Mutating an antibody against a bacterial leucine rich repeat variant

The starting design is an antibody Fv that sits across several helices and adjoining loops of its target, a bacterial leucine rich repeat variant. All structures and binding outcomes here come from computation, and none has been measured.

Target: MGKRKTPEERADEERRYAGASTASSDDEFEPFFTDPNQAIRNVAALNPDASAAVLDRFADDRFWSVRIAVAEHPSTTRETLLRLLETDPRRRGVVHHAARERLEAEGVRFDEDGGIVAE

Starting design: VH: EVQLVESGGGLVQPGGSLRLSCAASGFPISIYTIHWVRQAPGKGLEWVASISPYEGTTSYADSVKGRFTISADTSKNTAYLQMNSLRAEDTAVYYCARSLFIPDTPYLKGRGSPIKYWGQGTLVTVSS VL: DIQMTQSPSSLSASVGDRVTITCRASQSINRGLAWYQQKPGKAPKLLIYSAALLQSGVPSRFSGSRSGTDFTLTISSLQPEDFATYYCQQYYSIPLTFGQGTKVEIK

Numbering is sequential along each chain. Antibody residues are marked heavy or light, and all others belong to the target.

Heavy CDR-H3 spans the helices from E13 to E101, with heavy R98 forming salt bridges to E72 and E101. The other heavy loops cover W64 and V94, while the light chain meets the loop residues P48, D49 and P74. Each step is compared with the parent, the best design so far.

What does heavy I31V, which trims a methyl group in CDR-H1, do?

Result: Predicted affinity is higher, and this becomes the parent. Valine keeps isoleucine's contacts with W64 and V94 and adds I68, so the smaller side chain may fit this hydrophobic patch better. Contacts also appear elsewhere, including heavy P106 with Y17.

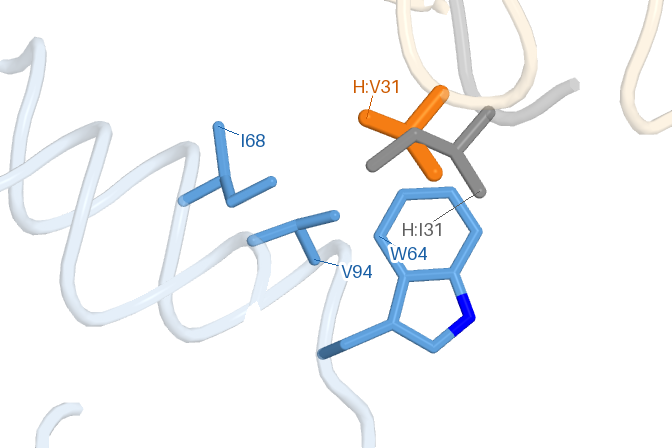
Heavy I31V, with the old side chain gray, the new one orange and target W64, I68 and V94 blue. The close-ups each come from a single predicted structure, whose polar contacts are dashed; the description keeps to bonds found in a majority of the models.

What happens when heavy Y54E puts an acid in CDR-H2?

Result: The variant is expected to be a much weaker binder. Tyrosine lies against F63 and W64, whereas glutamate reaches only W64. The pose shifts, and CDR-H3 loses contacts with S65, N42 and Y17. A charge probably suits this aromatic surface poorly.

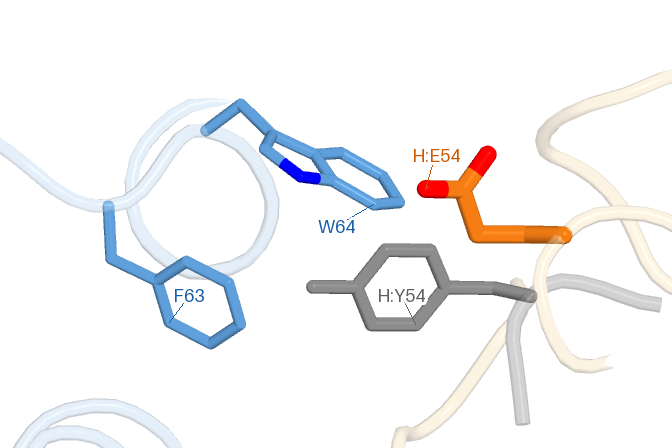
Heavy Y54E beside target F63 and W64.

How does heavy F101Q+Y107I, replacing two CDR-H3 rings, fare?

Result: It is predicted to destabilize the complex greatly. In the parent, heavy F101 rests on S65 and heavy Y107 on Y17 and A18. The variant cannot be placed reliably, so its contacts are unknown. Lost aromatic packing is a plausible cause, but neither mutation can be blamed alone.

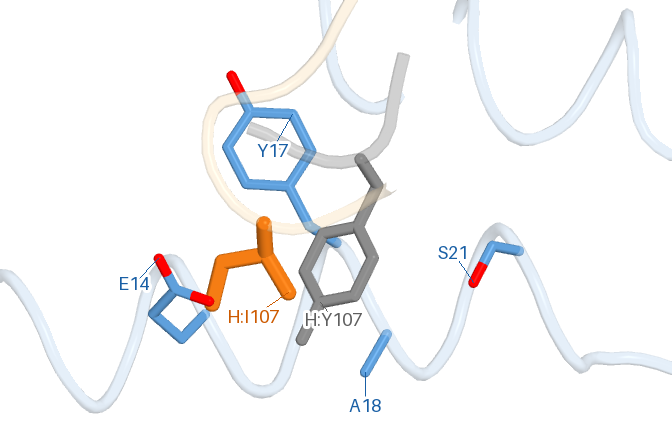
Heavy Y107I laid onto the parent's pose, with target E14, Y17, A18 and S21.

What follows from heavy P28F in CDR-H1?

Result: This is expected to be a stronger binder and is carried forward. Both side chains touch V94, so the contacts do not explain the gain. Phenylalanine may cover the valine more fully, or removing proline may relax the loop.

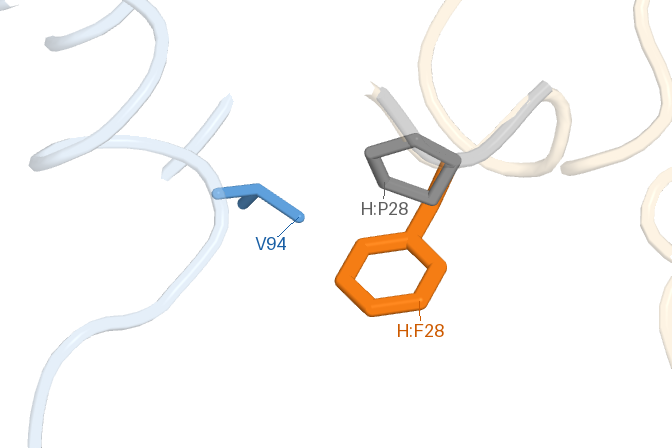
Heavy P28F beside target V94.

What about heavy I102L+S113T, two conservative changes in CDR-H3?

Result: The pair is predicted to stabilize the complex and joins the parent. Isoleucine sits against L46, which leucine only grazes. Threonine also brushes L46, where serine has no consistent contact. Light S50 and light L53 gain packing with P48, while heavy T105 loses its packing with Y17. The interface may settle better overall, though neither mutation is tested alone.

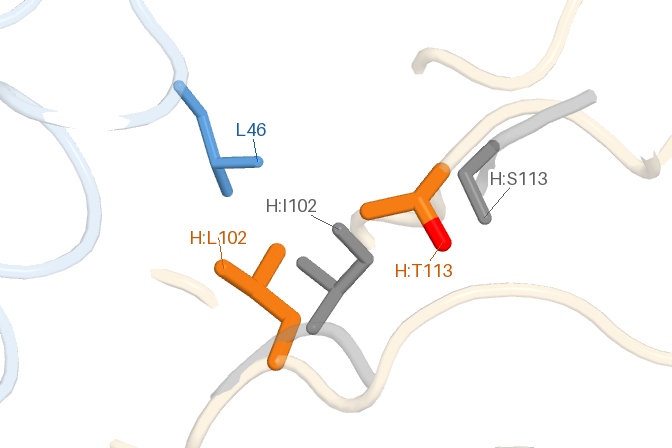
Heavy I102L+S113T around target L46.

What does light R31V do in CDR-L1?

Result: Predicted affinity is much lower. Arginine lies along P48 and forms a salt bridge with D49, while the short, neutral valine makes no lasting contact. Losing that reach and charge is the likely cause. Heavy T105 also trades its hydrogen bond to Y17 for packing, and heavy Y107 leaves E14.

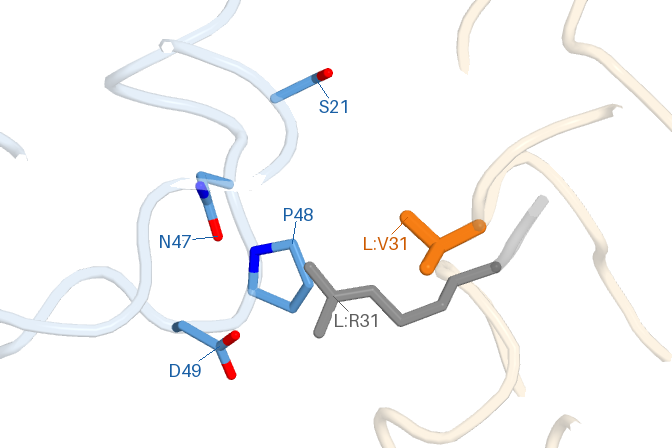
Light R31V near target S21, N47, P48 and D49.

How does heavy Y54F, removing a hydroxyl in CDR-H2, compare?

Result: Predicted affinity is about the same, so the parent stays. Either ring rests against W64. Together with the glutamate variant, this suggests that the ring matters and the hydroxyl adds little.

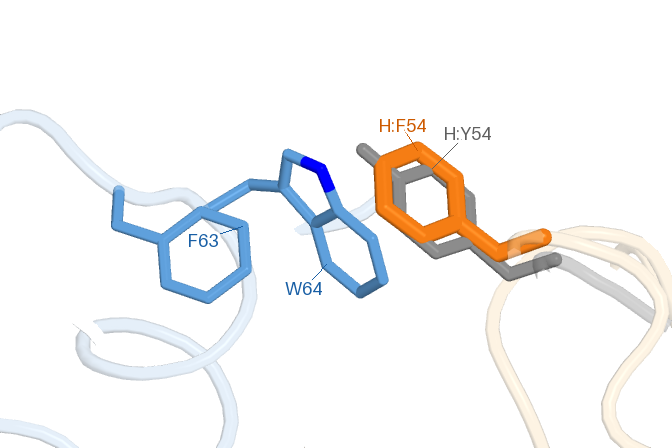
Heavy Y54F beside target F63 and W64.

What happens with heavy T113P in CDR-H3?

Result: It is predicted to destabilize the complex severely. Threonine's faint contact with L46 gives way to an equally faint one between proline and E72. Heavy T105 loses its hydrogen bond to Y17, heavy L108 leaves Y17, and light L53 leaves P48. Proline restricts the backbone and may distort the loop.

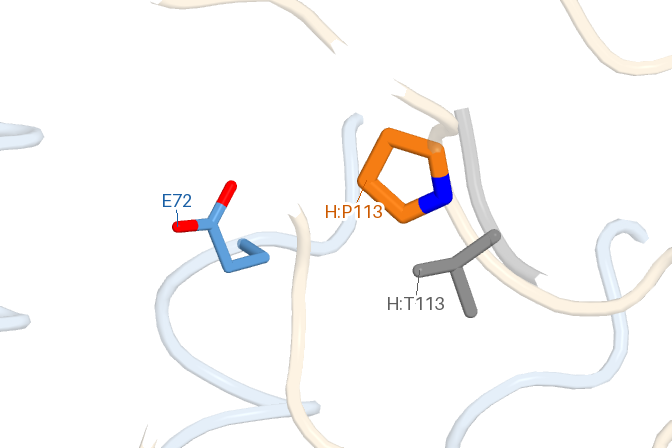
Heavy T113P near target E72, with the parent laid onto the new pose.

And what of light L53P in CDR-L2?

Result: Predicted affinity is essentially unchanged, and leucine stays. It touches P48 and P74, while proline merely skims P48. Elsewhere, heavy F28 gains H97. Close packing at this light position appears dispensable.

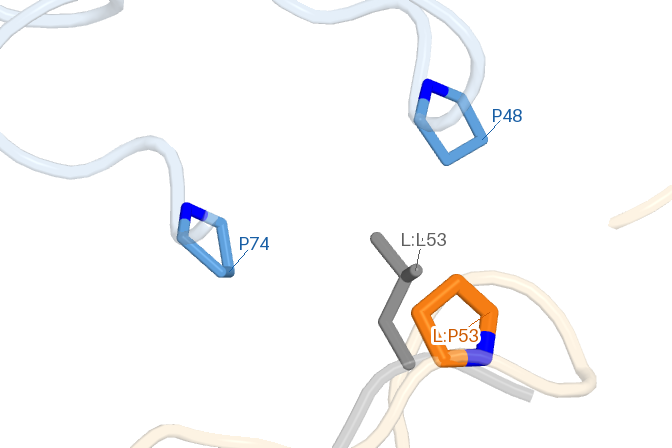
Light L53P beside target P48 and P74.

How does heavy L100F+L108E, adding a ring and a charge to CDR-H3, fare?

Result: The variant is expected to be a far weaker binder. Phenylalanine keeps heavy L100's contact with E72, but glutamate gives up heavy L108's hold on Y17 and V43. The pose shifts, taking heavy V31 and heavy Y54 off W64 and heavy Y32 off I68. The added bulk, the charge at a hydrophobic contact, or both could be responsible.

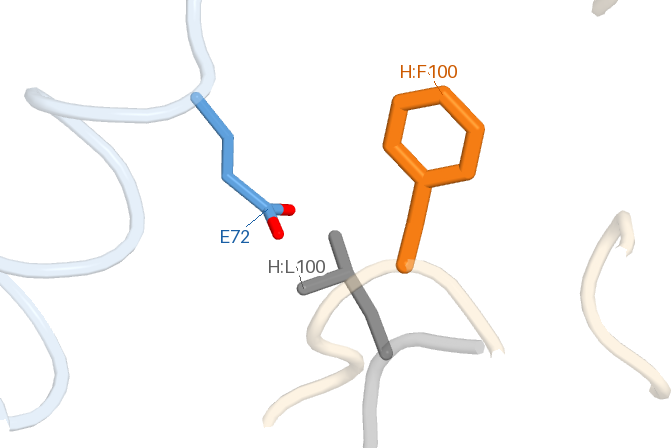
Heavy L100F near target E72, with the parent laid onto the new pose.

What does the framework mutation light Y49V do?

Result: It is predicted to leave the complex about as stable, and is not kept. Tyrosine leans on P74, which valine hardly reaches. Heavy Y117 loses its hydrogen bond and packing with E101, while light S56 gains a hydrogen bond to E106, perhaps in compensation.

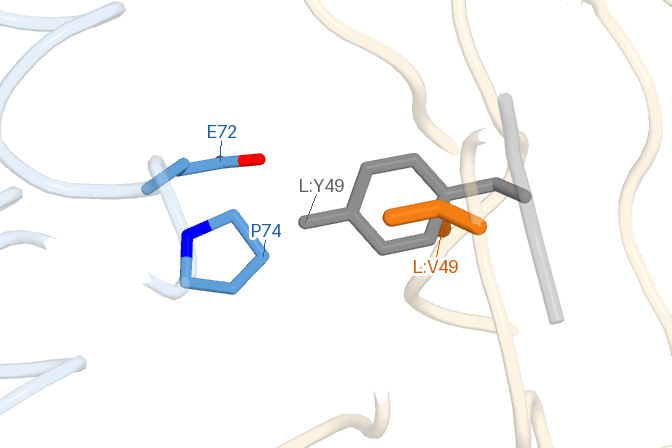
Light Y49V near target E72 and P74.

What comes of heavy T105F in CDR-H3?

Result: Predicted affinity is similar, so threonine remains. Its hydrogen bond to Y17 is exchanged for ring contacts with E13, E14 and Y17. Heavy Y107 gains a hydrogen bond to E13 but leaves Y17, and heavy L108 leaves V43. The gains and losses seem to cancel.

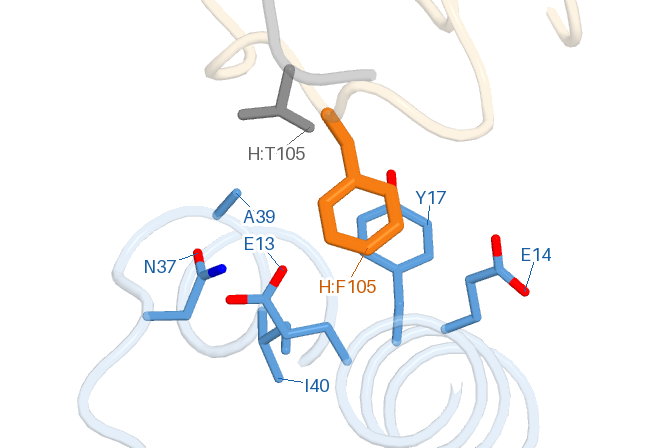
Heavy T105F among target E13, E14, Y17, N37, A39 and I40.

What if heavy L100A shortens a CDR-H3 side chain?

Result: Predicted affinity is far lower. Leucine presses against E72, while alanine scarcely meets it. Glutamate has a nonpolar stem beneath its charge, and leucine probably fills space beside it that alanine leaves empty.

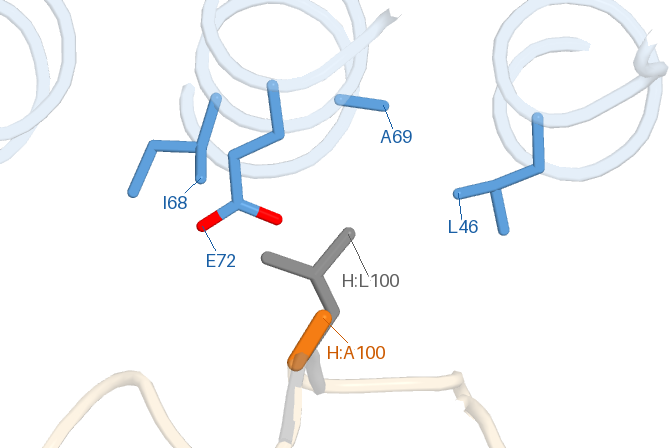
Heavy L100A among target L46, I68, A69 and E72.

How does light L53F, placing a ring in CDR-L2, compare?

Result: It is expected to bind about as well as the parent, which stays. Phenylalanine keeps leucine's contact with P48 but loses P74, and heavy F28 gains H97. As with proline, the position seems tolerant.

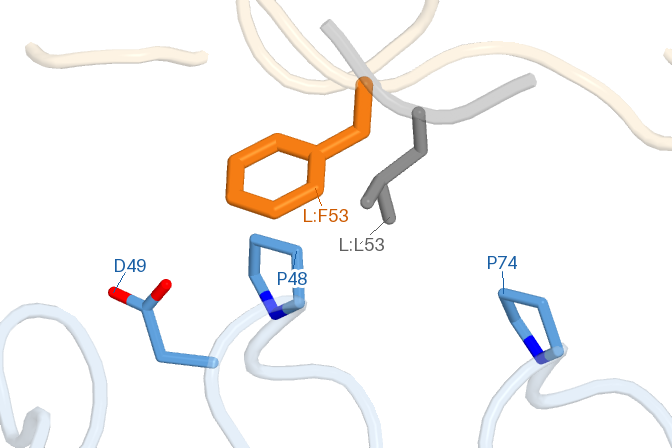
Light L53F near target P48, D49 and P74.

The best design carries heavy P28F+I31V+I102L+S113T. It is expected to be a much stronger binder than the start, and its interface is modelled with confidence.

Final design: VH: EVQLVESGGGLVQPGGSLRLSCAASGFFISVYTIHWVRQAPGKGLEWVASISPYEGTTSYADSVKGRFTISADTSKNTAYLQMNSLRAEDTAVYYCARSLFLPDTPYLKGRGTPIKYWGQGTLVTVSS VL: DIQMTQSPSSLSASVGDRVTITCRASQSINRGLAWYQQKPGKAPKLLIYSAALLQSGVPSRFSGSRSGTDFTLTISSLQPEDFATYYCQQYYSIPLTFGQGTKVEIK

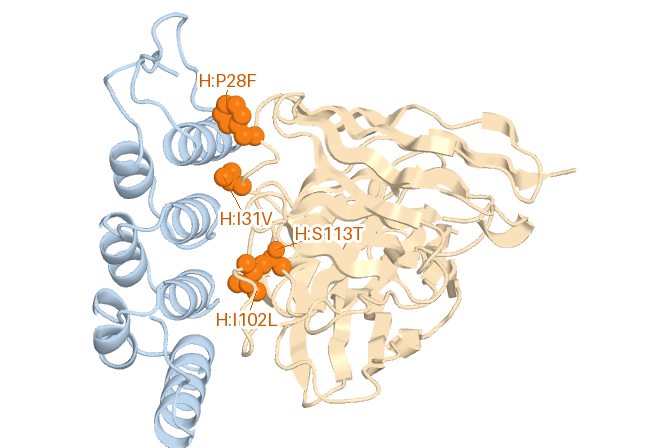
The final complex, with the target pale blue, the binder pale orange and side chains that differ from the start as orange spheres.

For this target, the predictions favor hydrophobic cover over W64 and V94: phenylalanine at heavy 28, valine at heavy 31 and an aromatic ring at heavy 54. They also favor leucine at heavy 100 against E72, arginine at light 31 to pair with D49, and heavy L102 together with heavy T113 near L46.

Heavy F101, heavy Y107 and heavy L108 look worth keeping as large packing residues, though each is changed only in a pair. The salt bridges of heavy R98 persist but are untested. Light 49, light 53 and heavy 105 tolerate the substitutions tried. The predictions argue against an acid at heavy 54, alanine at heavy 100, proline at heavy 113 and a short, neutral side chain at light 31.